User: The target's only phenylalanine lies in a helix at the binding site, among leucines and charged side chains. The protein is the Transcription regulator TrmB N-terminal domain-containing protein from Haladaptatus, or possibly one domain of it, and the binder is a 67-residue minibinder.

Target: METMATVCGVHKAAFRVYLTVLDHPHSTRAEIAERLDRDQSTIGKQLQPLYDQDLVTRYPRTVTSSGVKYLHVAQPLAETTEWLQQKLDRWTDSVLAQLTQLHVT

Starting binder: PRSSAEEAAAILIALLERELERVRRRGRRSSDVERAIEALLERLKNRSGNDERELVIEVFYVIDSLA

Modelled complex:
């Protein structure tokens, strides 16, 4: 059951895309798909939660052959890990507070 | 240059070590929280290059799921 990750956060598969864009900034969807050996429609679905969380943004550019394609950039790793640190701090504080409030007799 | 997974793994180790120290200073040794953090650290520190990327992804996912 994928409910918690799907409703409240980012899927594992989406974090895989995030790391790929970190390594290869300014990649098109086709380039991301090629690197991950996935079809573009799957990558498009995995990018959506990354856009929603501002972990990845995109920009239009003329790339080749007079076409316009979107290029992707990932949020810097430092900002993502700072956000994760805050989540971890809140979780550990919450769990430890609950344990302290239990009056075991 | 280092891959983002290598960089992320190093940062996650530092993050979890800091959190483990914070939990231990509160005097609750062997708590479920302490054990969970220790398990993640052991997996990250013993990672091979072949599974580093997937392990980093899993740790990101686990921490994100906590909130």
């Amino acid at each position: 059951m994928e409910t918690m990750a799907t409703v409240c956060g980012v899927h594992k598969a989406a974090f895989r895309v995030y790391l790929t864009v970190l390594d290869h900034p300014h990649s098109t969807r086709a380039e991301i798909a090629e690197r991950l050996d996935r079809d573009q429609s799957t990558i498009g679905k995995q990018l959506q939660p990354l856009y929603d969380q501002d972990l990845v943004t995109r920009y239009p550019r003329t790339v080749t052959s007079s076409g316009v394609k979107y290029l992707h950039v990932a949020q810097p790793l430092a900002e993502t890990t700072e956000w994760l640190q805050q989540k971890l701090d809140r979780w550990t504080d919450s769990v430890l507070a609950q344990l302290t409030q239990l009056h075991v007799t | 240059p280092r891959s983002s997974a290598e960089e992320a793994a190093a940062i996650l180790i530092a993050l979890l070590e800091r959190e483990l120290e914070r939990v231990r200073r509160r005097g609750r040794r062997s708590s479920d929280v302490e054990r969970a953090i220790e398990a993640l650290l052991e997996r990250l520190k013993n990672r091979s290059g072949n599974d580093e990327r997937e392990l980093v992804i899993e740790v990101f996912y686990v921490i994100d799921s906590l909130a």

How do they fit together?

Expert: Binder helix 3 lies across that phenylalanine, target F15, while helix 1 runs along the target from L77 to L96. All structures and binding effects here are computed predictions, not laboratory measurements.

User: Does the binder swap I63K show enhanced affinity over the starting design?

Expert: No, predicted affinity is greatly diminished. I63, on helix 3, rests against target L84, and with lysine the model finds no reliable placement for the binder. A charge is probably poorly tolerated against that leucine.

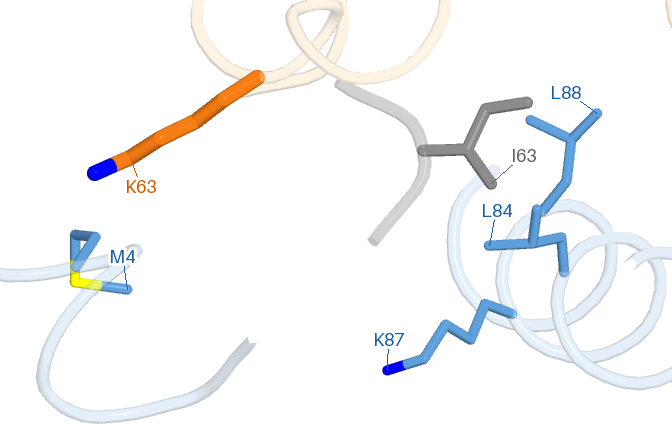
I63K laid onto the starting pose near target L84, K87 and L88, with the old side chain gray, the new one orange and target residues blue. Here and below, any dashes link polar atoms that lie close in one sampled model; the discussion ignores those that don't recur across predictions.

User: If the binder carried S3F, R53M and F60W, would binding get stronger?

Expert: No, it is predicted to weaken sharply. Loop residue F3 gains contact with target L19, L22 and L77, and on helix 3, W60 adds target L77 and T80. But M53 gives up arginine's salt bridge to target D23, and binder S4 loses its hydrogen bonds there. Those losses may outweigh the packing, though no swap is isolated.

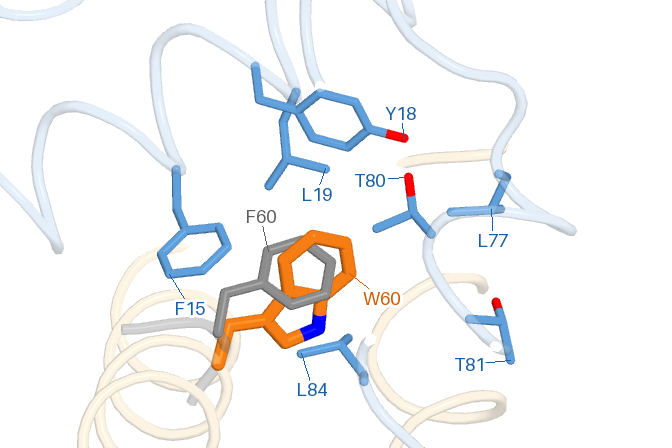
F60W among target F15, Y18, L19 and L84.

User: True or false: R53W alone would cost some binding.

Expert: True, much of the predicted binding is lost. R53 hydrogen-bonds to target T20 and the R16 backbone and pairs with D23. Tryptophan only leans on target R16, L19 and T20, suggesting that bulk is a poor substitute for polar partners here.

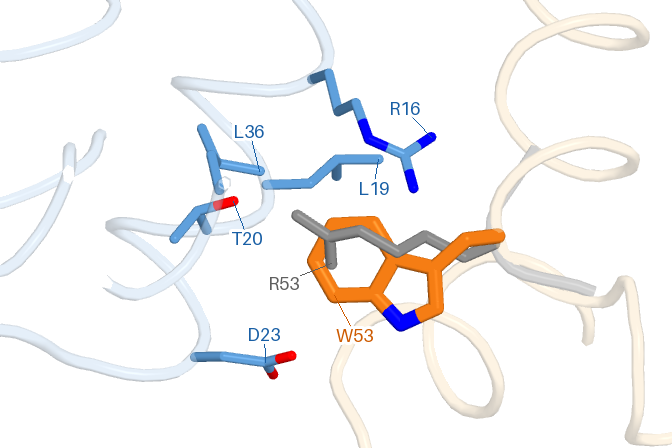
R53W beside target R16, L19, T20 and D23.

User: Sort I11L: stronger binder, weaker binder or no change?

Expert: A stronger binder in the prediction, so it becomes the working design. Both side chains reach target L77 and T81 from helix 1, and binder R18 actually loses a hydrogen bond to target Q85. The contacts don't explain the gain, though leucine generally suits a helix better.

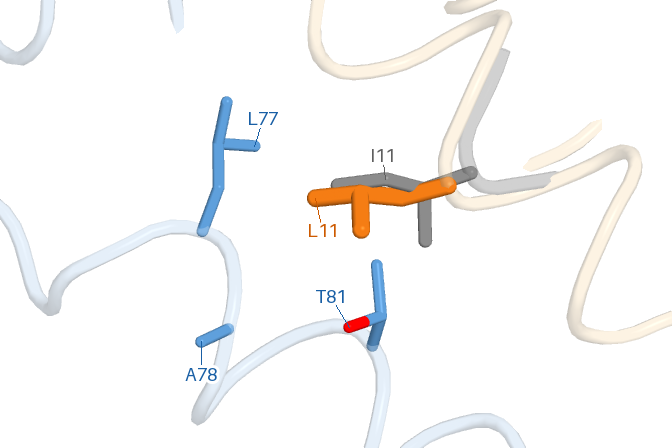
I11L beside target L77, A78 and T81.

User: Is binding lost on adding E7R, R53E and D64A?

Expert: No, predicted binding is gained, and all three join the working design. R7, on helix 1, keeps contact with target L77. E53 trades arginine's contacts for a salt bridge to target R16. A64, on helix 3, gives up a salt bridge to target K87 but hydrogen-bonds to it through the backbone, packing against F15 and W83. Alanine may suit those aromatic rings better than a carboxylate, but the credit belongs to the set.

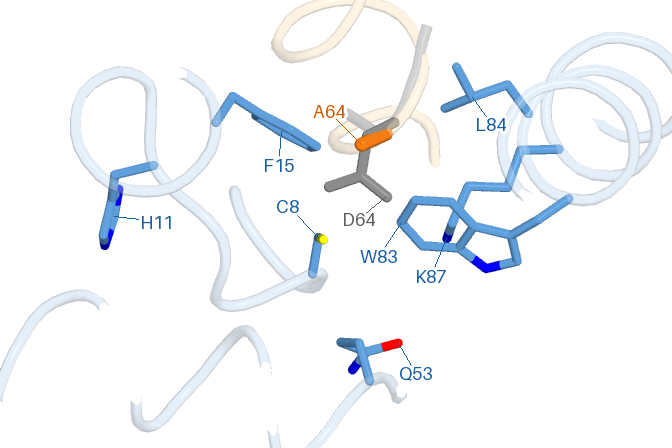
D64A near target F15, W83 and K87.

User: Hypothetically, would R7Q, L11K and S65T make the binder worse or better?

Expert: Worse, by prediction. Q7 only grazes target L77, and T65, on helix 3, just brushes target C8. K11 keeps leucine's contacts and adds target A78, but brings a charge to a largely nonpolar patch, one possible cause.

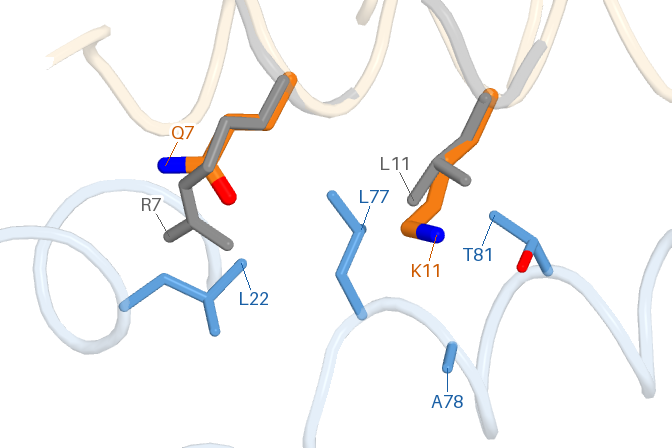
L11K and R7Q near target L77, A78 and T81.

User: Does R28F show enhanced affinity over the working design?

Expert: No, predicted affinity is comparable, so R28 stays. Either side chain at this loop position rests on target L96, and the ring finds no new partner.

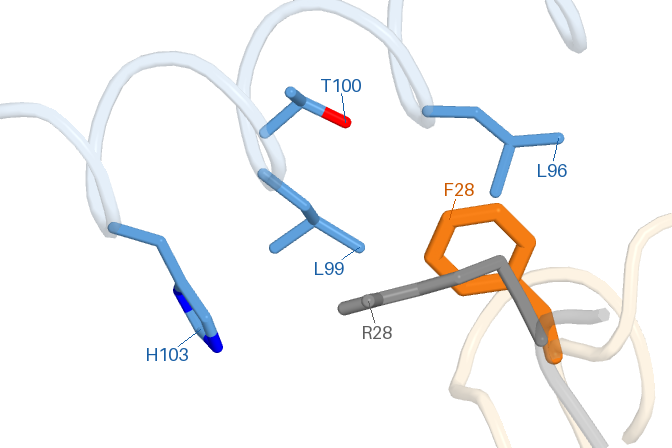
R28F near target L96, L99 and T100.

User: If R28F came with R2N and E19Q, would binding get stronger?

Expert: No, it is expected to weaken instead. N2, near the binder's start, loses a faint contact with target D23, while F28 also reaches target L99. On helix 1, Q19 replaces a like-charge approach to target D89 with a hydrogen bond, but packs less against D89 and T92. Since R28F alone is neutral, suspicion falls on the other swaps or the combination.

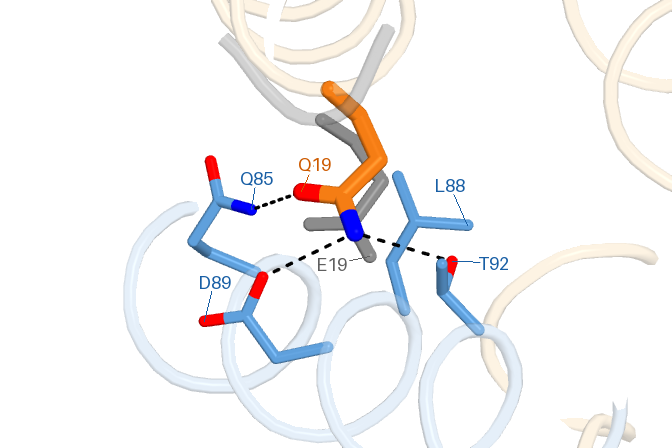
E19Q among target Q85, L88, D89 and T92.

User: True or false: R28Q would cost some binding.

Expert: False; predicted binding is retained, without a gain to carry forward. Glutamine also lies against target L96, so arginine's charge seems dispensable.

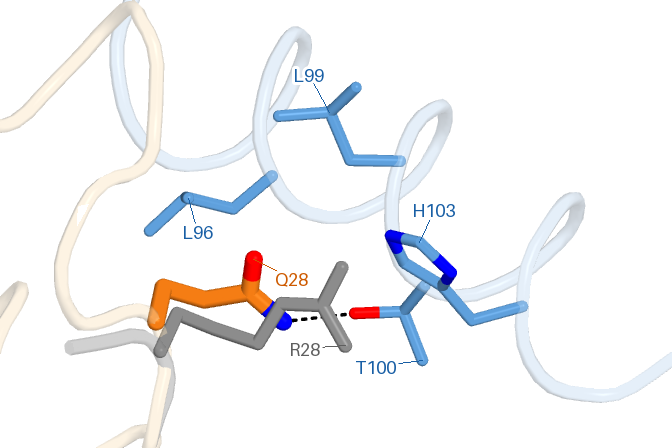
R28Q near target L96, L99 and T100.

User: Where does I57V fall: stronger, weaker or no change?

Expert: No real change is predicted, and I57 stays. On helix 3, valine keeps target K12 and R16 and exchanges L19 for F15. Either branched nonpolar side chain appears to fill this space.

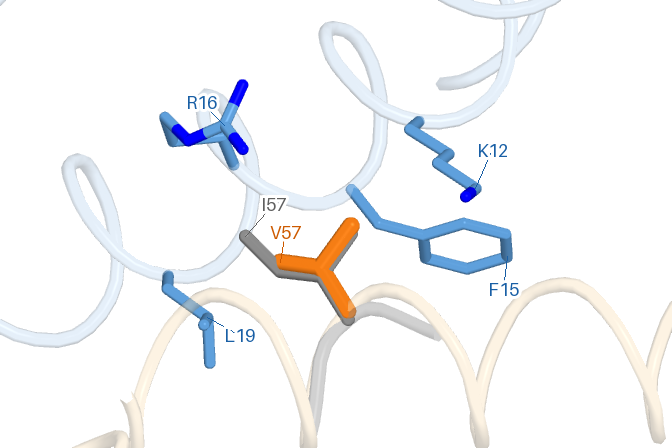
I57V among target K12, F15, R16 and L19.

User: Is binding lost with Y61P?

Expert: Yes, predicted binding declines steeply. Y61 covers target H11, K12 and F15, whereas proline touches only H11, and binder F60 slips off target Y18. Proline also lacks a backbone hydrogen-bond donor, so it probably distorts helix 3.

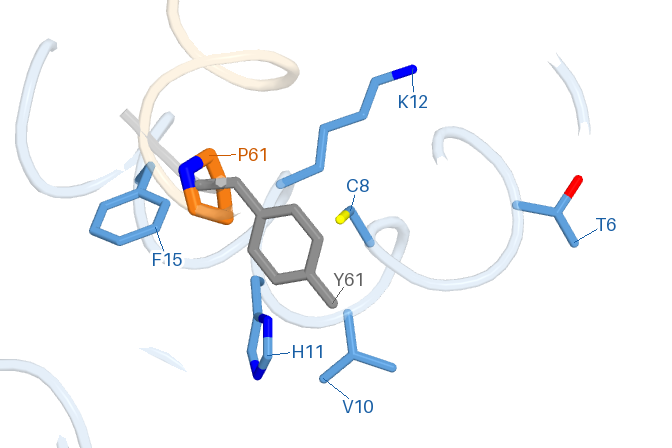
Y61P near target H11, K12 and F15.

User: Would E19D make the binder worse or better?

Expert: Worse, in the prediction. Aspartate keeps the hydrogen bond to target T92 and the like charge near D89, but loses the bond to Q85. The shorter side chain apparently cannot span both partners, and new salt bridges elsewhere don't compensate.

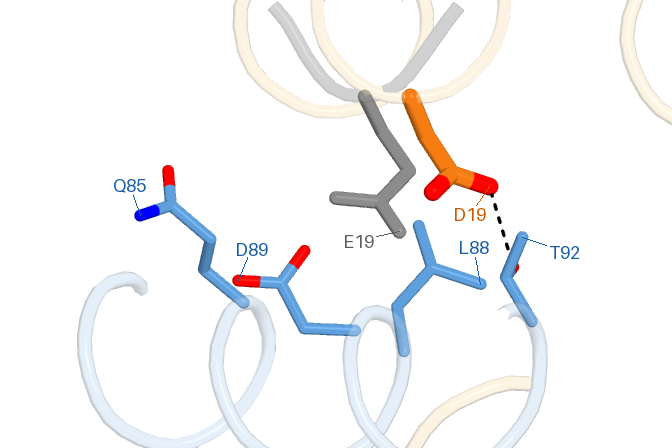
E19D among target Q85, L88, D89 and T92.

User: Does the mutant with L12M, E19Y and R22T show enhanced affinity?

Expert: No, computed affinity is greatly diminished. All three sit on helix 1. M12, like leucine, only skims target L84. Y19 keeps target L88 and T92 but loses Q85, and T22 abandons arginine's salt bridges to target D89 and D93. Dismantling this polar network is the likely cost.

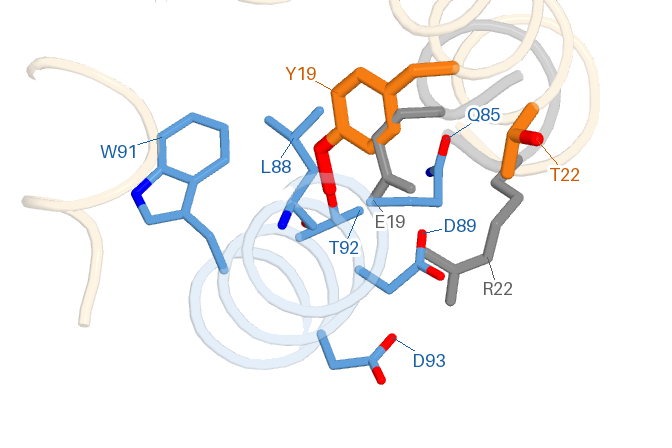
E19Y and R22T near target Q85, D89, T92 and D93.

User: If the binder carried S4P, E19Q and R26E, would binding get stronger?

Expert: No, it is predicted to weaken. At the start of helix 1, P4 touches target L22 and D23 but loses serine's hydrogen bonds to D23 and the L19 backbone. Q19 again hydrogen-bonds to target D89. At the helix's far end, E26 forfeits the salt bridge to target D93, plausibly because both are now acidic. Any of these could contribute.

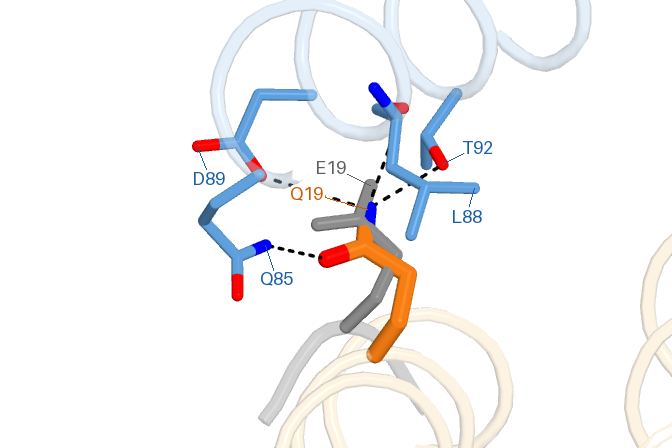
E19Q beside target Q85, L88, D89 and T92.

User: True or false: L12N, Y61F and I63F would cost some binding.

Expert: True, a large loss is predicted, which the contacts hardly explain. F61 keeps tyrosine's partners and adds target M4, while F63 keeps target L84 and adds L88. N12 loses only a light touch on L84, although binder L11 also leaves target T81. Asparagine or the bulkier F63 might disturb the binder's own core.

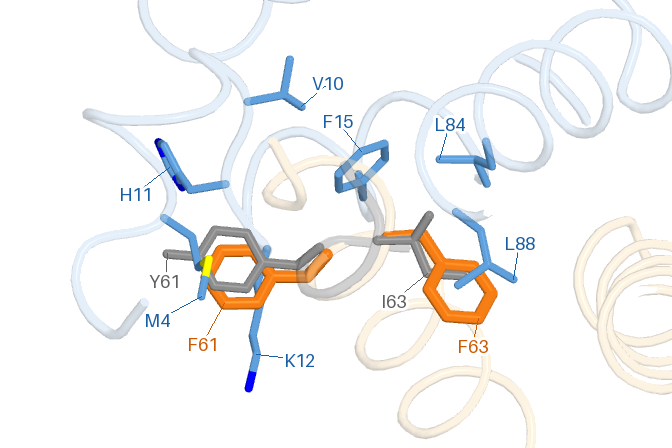
Y61F and I63F near target H11, K12, F15, L84 and L88.

User: Sort L15S, R22K and S31W together: stronger, weaker or no change?

Expert: A much weaker binder, as modelled. L15, on helix 1, packs against target T81, L84 and Q85, while serine offers only a hydrogen bond to Q85. K22 preserves the salt bridges to target D89 and D93, and loop position 31 stays off the target. The lost leucine packing is the likeliest cause, though it isn't tested alone.

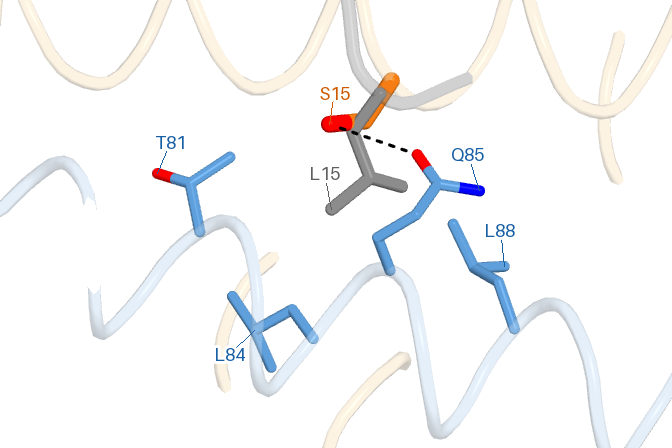
L15S near target T81, L84, Q85 and L88.

User: Is binding lost with R28P?

Expert: No, predicted binding is preserved, and the working design is unchanged. Proline lets go of target L96, so this loop contact seems to contribute little.

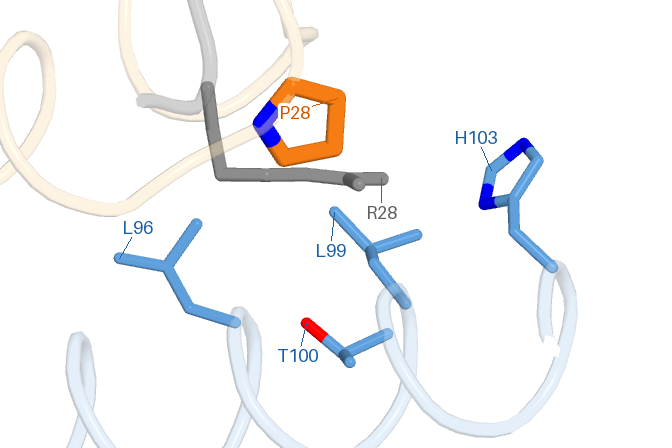
R28P near target L96, L99 and T100.

User: Hypothetically, would V62F make the binder worse or better?

Expert: Neither, by prediction, so V62 stays. This helix 3 position makes no lasting contact with the target as valine or phenylalanine.

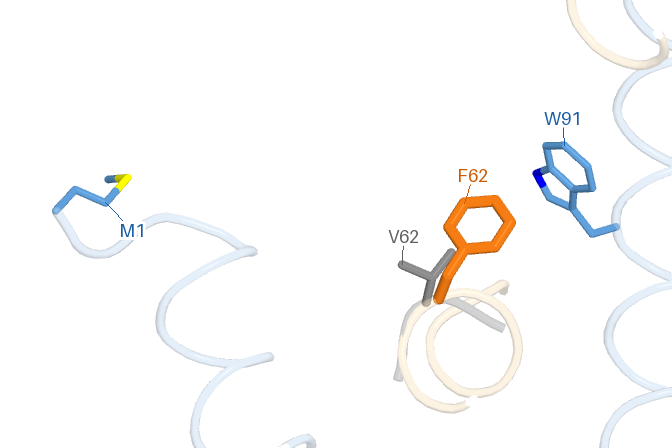
V62F with target M1 and W91.

User: Which design comes out best overall?

Expert: The working design with E7R, I11L, R53E and D64A, which is predicted to bind far better than the start, with a confidently modelled interface.

Final binder: PRSSAERAAALLIALLERELERVRRRGRRSSDVERAIEALLERLKNRSGNDEEELVIEVFYVIASLA

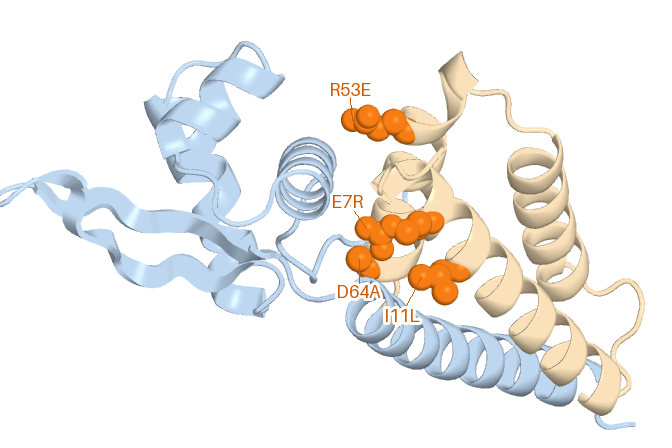
The whole final complex, target pale blue and binder pale orange, with side chains that differ from the start as orange spheres.

User: What does this target want from a binder?

Expert: The predictions favor a nonpolar center with polar edges. Binder L11, L15 and I63 cover target L77, T81 and L84, while aromatic F60 and Y61 and a branched residue at 57 surround target K12, F15 and L19. At the edges, binder S4 hydrogen-bonds to target D23, E19 spans target Q85 and T92, and basic residues at 22 and 26 meet target D89 and D93. Binder E53, facing target R16, is favored as a set with R7 and a small A64.

The predictions argue against lysine at binder position 63, proline at 61, tryptophan at 53 and aspartate at 19. Less certainly, because the swaps come in groups, they disfavor polar residues at 11 and 15 and removing the positive charges at 22 and 26. Positions 28 and 62 tolerate the swaps tried but offer no predicted gain.